Shaping a nanobody against a DUF465 protein

How can a nanobody grip a surface where greasy and charged side chains lie side by side? That is the difficulty posed by this DUF465 domain-containing protein from Rhodocyclales. The site spans helices and loops, and burying its hydrophobic groups risks stripping water from the charges next to them. All structures and binding outcomes here are computed, and none has been checked by experiment.

Target sequence: MSDMFEEAINLRHRLDVLRAEHRELDNAISRLSCAPDEDELAMRRLKKRKLIVRDRITLIERVLRPESPA

Starting nanobody: QVQLVESGGGLVQAGGSLRLSCAASGNTSGVVRVGWYRQTPGSQRELVATINLAIPDTAGNTNYVDSVKGRFTISGDNAKNTVYLQMSSLKPEDTAVYYCNLDKLSLERPRLYDYWGQGTQVTVSS

Residues are numbered sequentially along each chain, without an antibody numbering scheme. Every mutation is in the nanobody, whose binding loops are CDR1, CDR2 and CDR3. Each mutant is made from, and compared with, the best design so far.

Problem: What happens when CDR1 takes S29P and G30P?

Solution: Computed binding goes down, and the starting design stays. Originally S29 grazes target E7, and the backbone of G30 hydrogen bonds to it. The mutant has no reliable docking position. Proline restricts the backbone and lacks an amide hydrogen, so it may disrupt this arrangement.

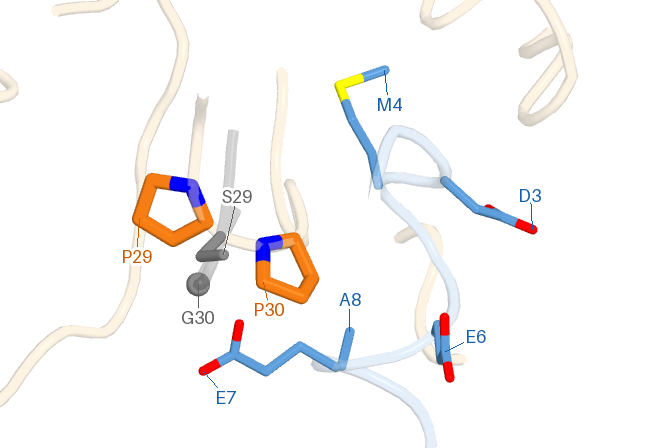
S29P and G30P are overlaid on the earlier pose near target M4 and E7, with old side chains gray, new ones orange and target residues blue. Each close-up shows one of several predicted models, with close polar atoms joined by dashes; the text follows the consensus of the predictions, so the two can differ.

Problem: How does L53I in CDR2 fare with S106K in CDR3?

Solution: Predicted binding is about the same, so neither is kept. I53 adds target M4 to leucine's contact with F5, while K106 gives up serine's faint touch on target L59. Binder R33 also loses its salt bridge to target E67, so gains and losses may cancel.

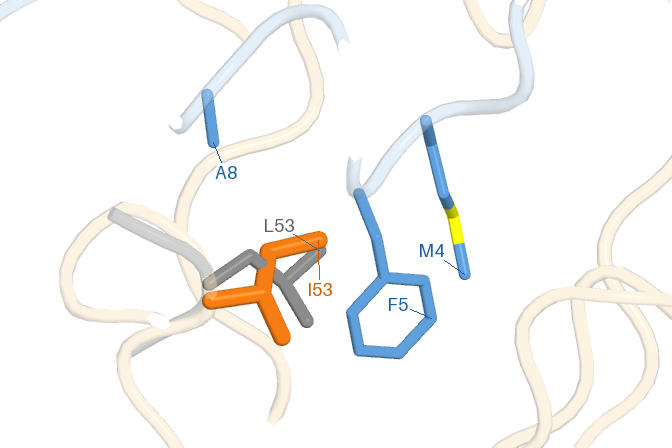
L53I is shown with target M4, F5 and A8.

Problem: What follows from L53G in CDR2 and P110V in CDR3?

Solution: This is a better predicted binder, and both mutations carry forward. L53 rested on target F5, whereas G53 only skims it, and binder V31, V34 and I51 now pack against the ring. Removing the side chain plausibly lets F5 settle among them. V110 retains proline's contacts with target D55 and R56 but not L59. Neither mutation can be credited alone.

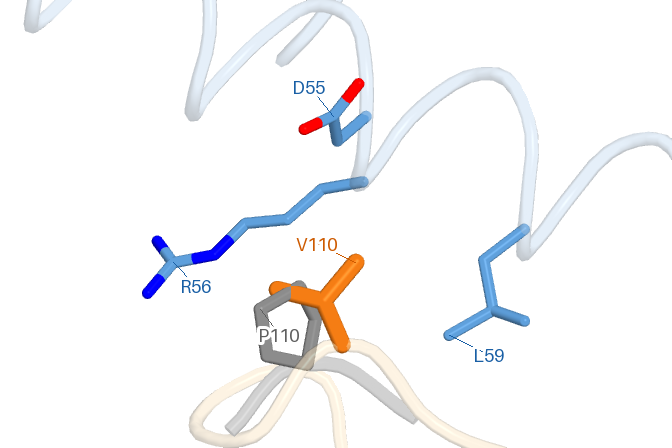
P110V is shown with target D55, R56 and L59.

Problem: What do T28I and R33T do in CDR1?

Solution: Computed binding hardly moves, and both are set aside. I28 firms up a slight contact with target M4, but binder L112 leaves target V63. R33 only brushes the target in this design, as does T33, which may explain why that swap is tolerated.

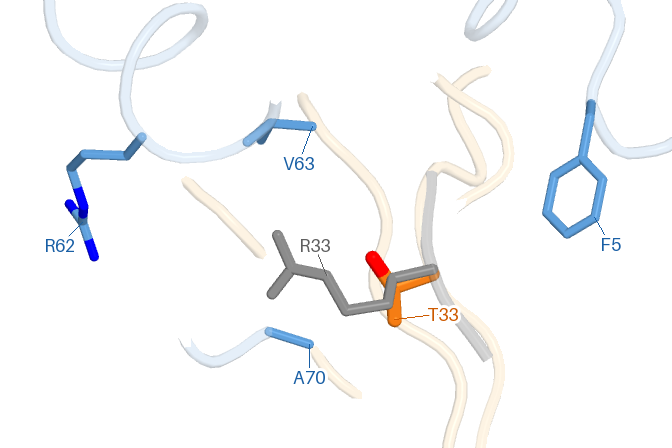
R33T is shown with target F5, R62, V63 and A70.

Problem: What about R33L in CDR1 with L107D in CDR3?

Solution: The mutant is a far poorer predicted binder and is dropped. No dependable pose emerges. R33 makes only light contacts, but L107 lies against target R56 and I60, with a backbone hydrogen bond to R56. A short, charged aspartate probably cannot replace that packing, though R33L may contribute.

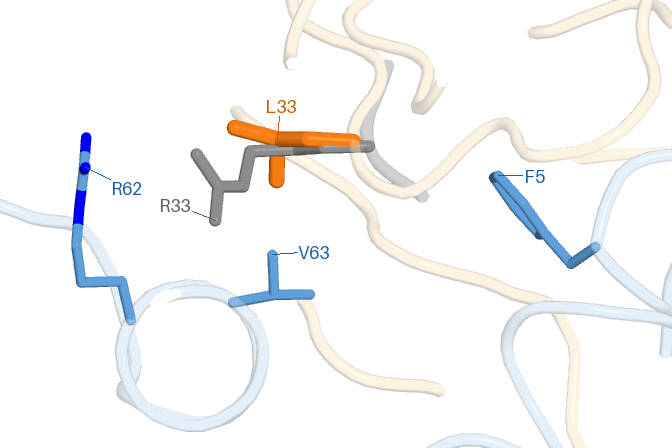
R33L is overlaid on the earlier pose near target F5, R62 and V63.

Problem: How do T28I, G53L, V110L and R111E work together?

Solution: Computed binding falls steeply, so none is retained. I28 packs on target M4, L110 adds target L59, and E111 grazes L59 as arginine did. However, L53 reclaims target F5, and binder V31, V34 and I51 lose it. That exchange is a likely cost.

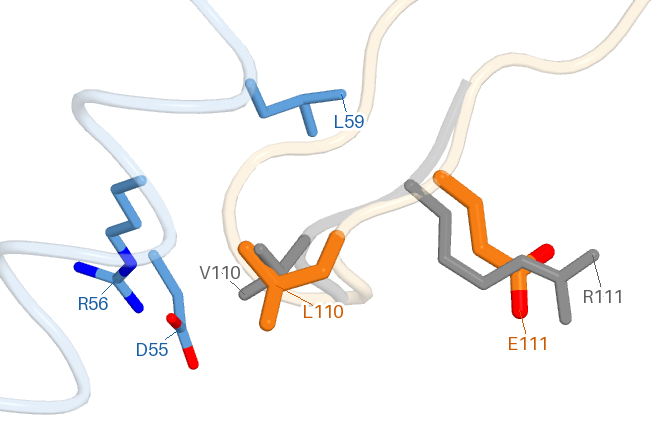
V110L and R111E are shown with target D55, R56 and L59.

Problem: What comes of R33P, G53L, D103L and V110L?

Solution: Predicted binding is much weaker, and the mutant is discarded without a convincing pose. Besides enlarging positions 53 and 110, it puts proline in CDR1 and removes a CDR3 charge that had no stable target partner. Crowding near target F5 or distorted loops could be responsible.

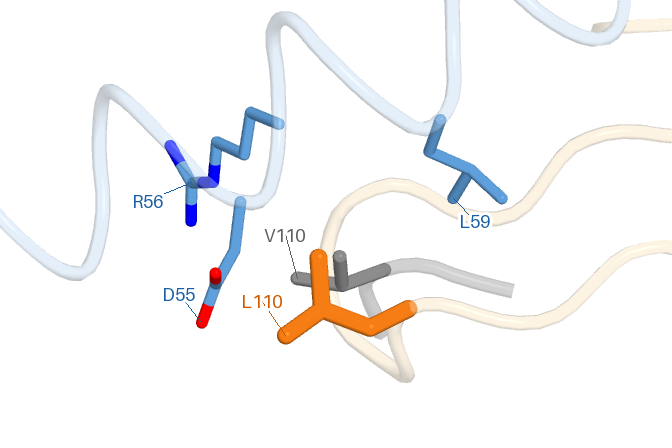
V110L is shown beside target D55, R56 and L59.

Problem: What is the effect of G30Y in CDR1 with L107Y, E108F and V110S in CDR3?

Solution: Computed binding drops sharply, leaving the best design so far in place. Y30 keeps the backbone bond to target E7. Y107 hydrogen bonds to target R14 but loses I60 and the backbone bond to R56. F108 finds no lasting partner, and S110 only skims target D55 and R56, where valine packed. The new contacts apparently cannot repay a looser CDR3.

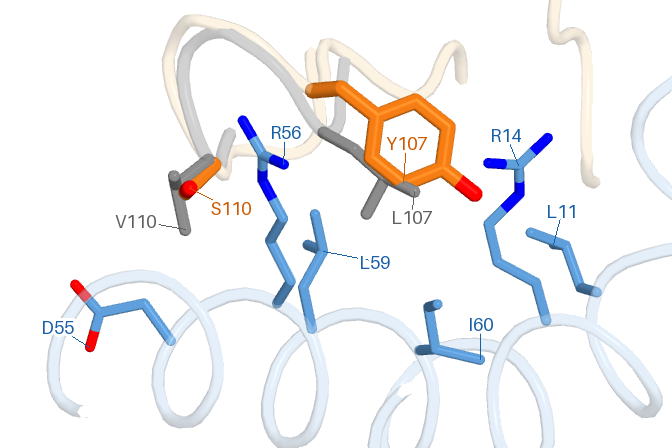
L107Y and V110S are shown with target R14, D55, R56, L59 and I60.

Problem: How does CDR3 respond to L105I and L107I?

Solution: Computed binding goes up, and both are adopted. I105 covers target L11 and L59 as leucine did. I107 keeps target R56 and I60 and adds R14, while the backbone of binder E108 gains a hydrogen bond to R56. Isoleucine branches nearer the backbone, which may seat the loop better while preserving its hydrophobic character.

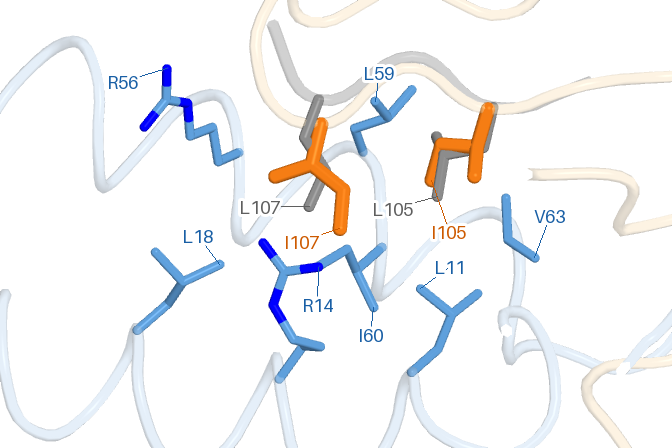
L105I and L107I are shown with target L11, R14, R56, L59 and I60.

Problem: What results from V31I and V34F in CDR1, I55L in CDR2 and I107E in CDR3?

Solution: The result is a poorer predicted binder, which is not kept. E107 forms salt bridges with target R14 and R56 but abandons I60, and binder E108 loses its backbone bond. F34 gains target M4 as I31 loses it, L55 packs on target L64 and P66, and binder I51 leaves target F5. Charge pairing may not compensate for the lost packing.

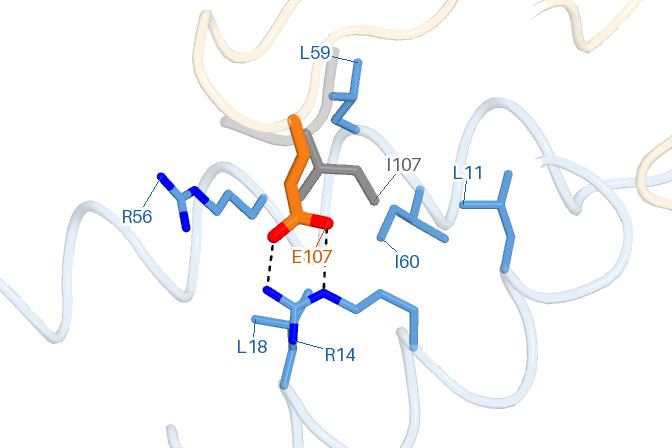
I107E is shown with target R14, R56 and I60.

Problem: How do V31Q in CDR1 and I107K in CDR3 compare?

Solution: Computed binding goes down a long way, and both are rejected. The model cannot place this mutant with confidence. V31 had covered target M4 and F5, and I107 had lain against target R14, R56 and I60. Both hydrophobic contacts turn polar, and lysine would probably be repelled by the arginines.

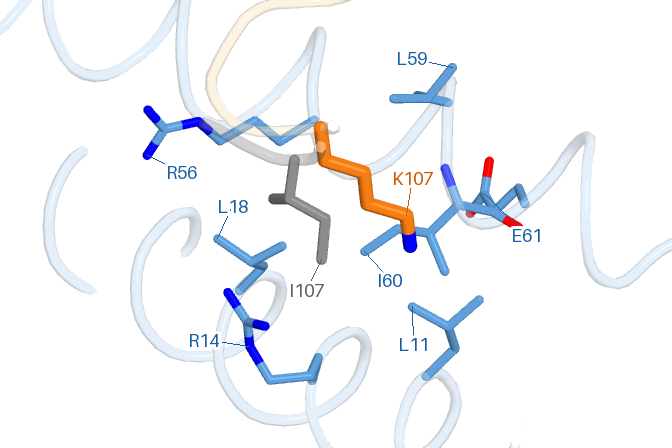
I107K is overlaid on the earlier pose near target R14, R56 and I60.

Problem: What do S29L in CDR1 and I107V in CDR3 bring?

Solution: Predicted binding is essentially unchanged, and neither carries forward. V107 preserves isoleucine's contacts, suggesting that a smaller hydrophobic side chain suffices. L29 packs on target E7 and binder E108 pairs with target R14, but binder R33 and L112 lose target E67 and V63, respectively.

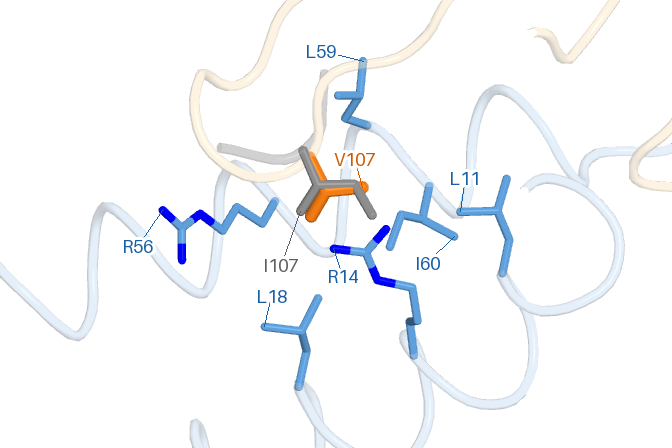
I107V is shown with target R14, R56 and I60.

Problem: What happens with R33Q in CDR1 and G53Y in CDR2?

Solution: This is a much poorer predicted binder and goes no further. R33 forms a salt bridge with target E67 in the best design so far, and neutral Q33 cannot. Y53 presses on target F5, the pose moves, and binder I51, N52 and A54 lose contacts with target F5, V63 and A8, respectively. Bulk at 53 again seems disruptive.

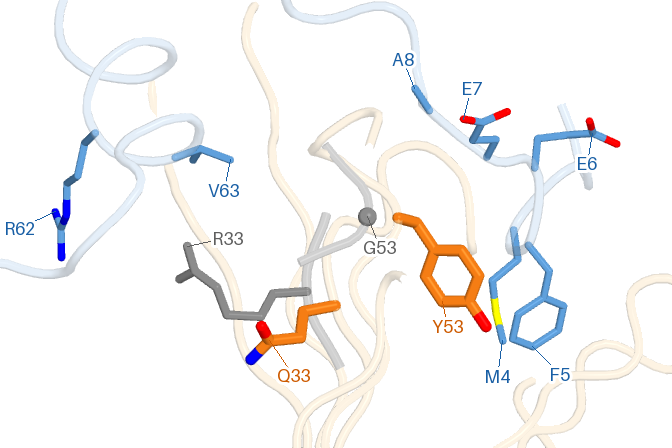
G53Y and R33Q are shown with target F5, A8 and V63.

Problem: How does the nanobody take S29A, I55F, I107P and R111K?

Solution: Computed binding declines heavily, so the mutant is abandoned. It yields no trustworthy pose. S29, I55 and R111 only brush the target, whereas I107 both packs and hydrogen bonds through its backbone to target R56. Proline there is a reasonable suspect, although it is not tested alone.

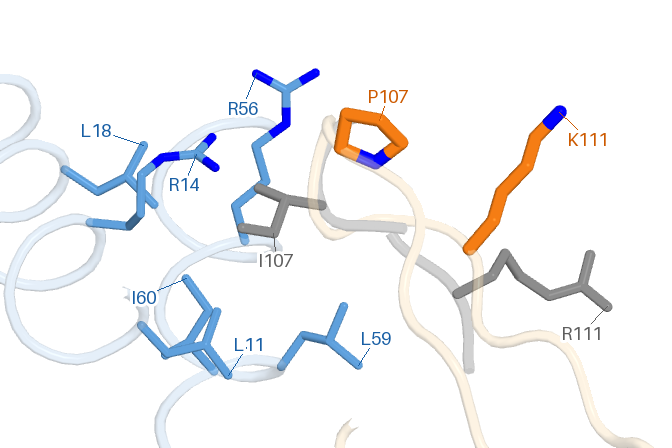
I107P and R111K are overlaid on the earlier pose near target R14, R56, L59 and I60.

Problem: What do G53L and V110L do without other mutations?

Solution: They make a far poorer predicted binder and are not kept. L53 contacts target M4 and F5, but binder V31, V34 and I51 again lose F5. L110 misses target L59, which V110 reaches in this design. The recurring loss around F5 points toward position 53, without clearing V110L.

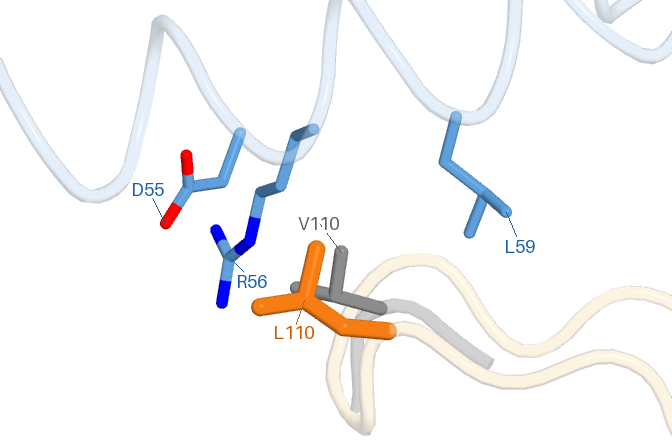
V110L is drawn with target D55, R56 and L59.

Problem: What comes of S29G and R33K in CDR1, T50K in CDR2 and D103E in CDR3?

Solution: Computed binding rises, and all four carry forward. K33 keeps the salt bridge to target E67 and packs on V63 and E67. K50 reaches E67 where threonine had no steady contact, and binder N52 now hydrogen bonds to it. Lysines plausibly suit this acidic spot, though the credit cannot be divided. G29 still grazes target E7, and position 103 remains without a stable partner.

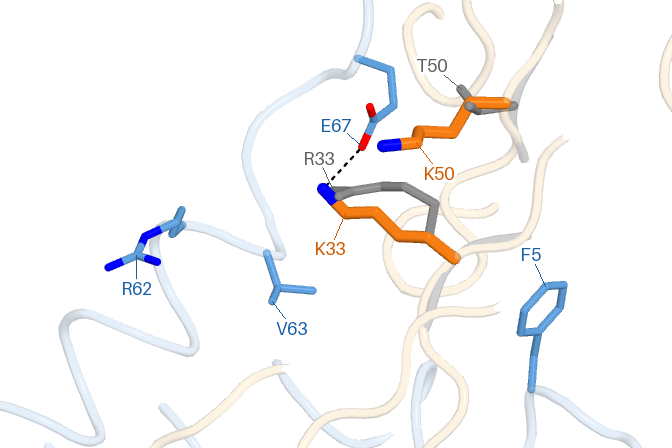
R33K and T50K are shown with target V63 and E67.

Problem: What is the effect of T28S in CDR1 with E108R, R111Y and L112M in CDR3?

Solution: Computed binding goes down, and the best design so far stands. L112 packed on target L59 and V63, but M112 merely grazes V63. Binder framework residues G60 and N63 also lose hydrogen bonds to the backbone of target S68 and E67. These losses may account for the decline, since contacts at 28, 108 and 111 change little.

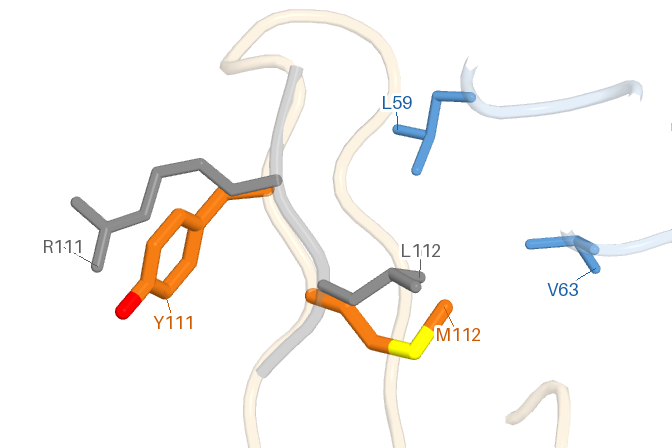
L112M and R111Y are shown with target L59 and V63.

The best design overall carries S29G, R33K, T50K, L53G, D103E, L105I, L107I and P110V. It is a far better predicted binder than the start, with a confidently modeled interface.

Final nanobody: QVQLVESGGGLVQAGGSLRLSCAASGNTGGVVKVGWYRQTPGSQRELVAKINGAIPDTAGNTNYVDSVKGRFTISGDNAKNTVYLQMSSLKPEDTAVYYCNLEKISIERVRLYDYWGQGTQVTVSS

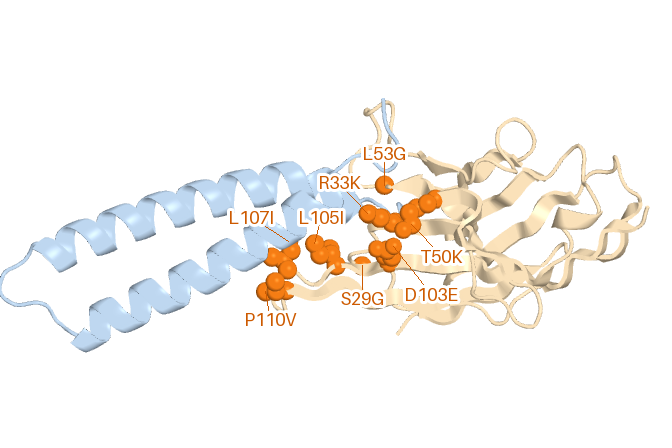
The final complex is shown with the target pale blue, the binder pale orange and side chains that differ from the start as orange spheres.

What does this target want from a binder? The predictions favor hydrophobic V31, V34 and I51 around target F5, with glycine at binder position 53 leaving room. Along the target's helical surface of L11, R14, R56, L59, I60 and V63, they favor aliphatic CDR3 side chains: isoleucine at 105, isoleucine or valine at 107, valine at 110 and leucine at 112. Target E67 appears well served by binder K33, K50 and N52, while backbone hydrogen bonds tie binder G30 to target E7 and binder 107 and 108 to target R56.

The predictions argue against refilling position 53 with a large side chain, putting charge, tyrosine or proline at 107, and adding prolines to CDR1. Since these lessons come from combined mutations, they are inferences about each position.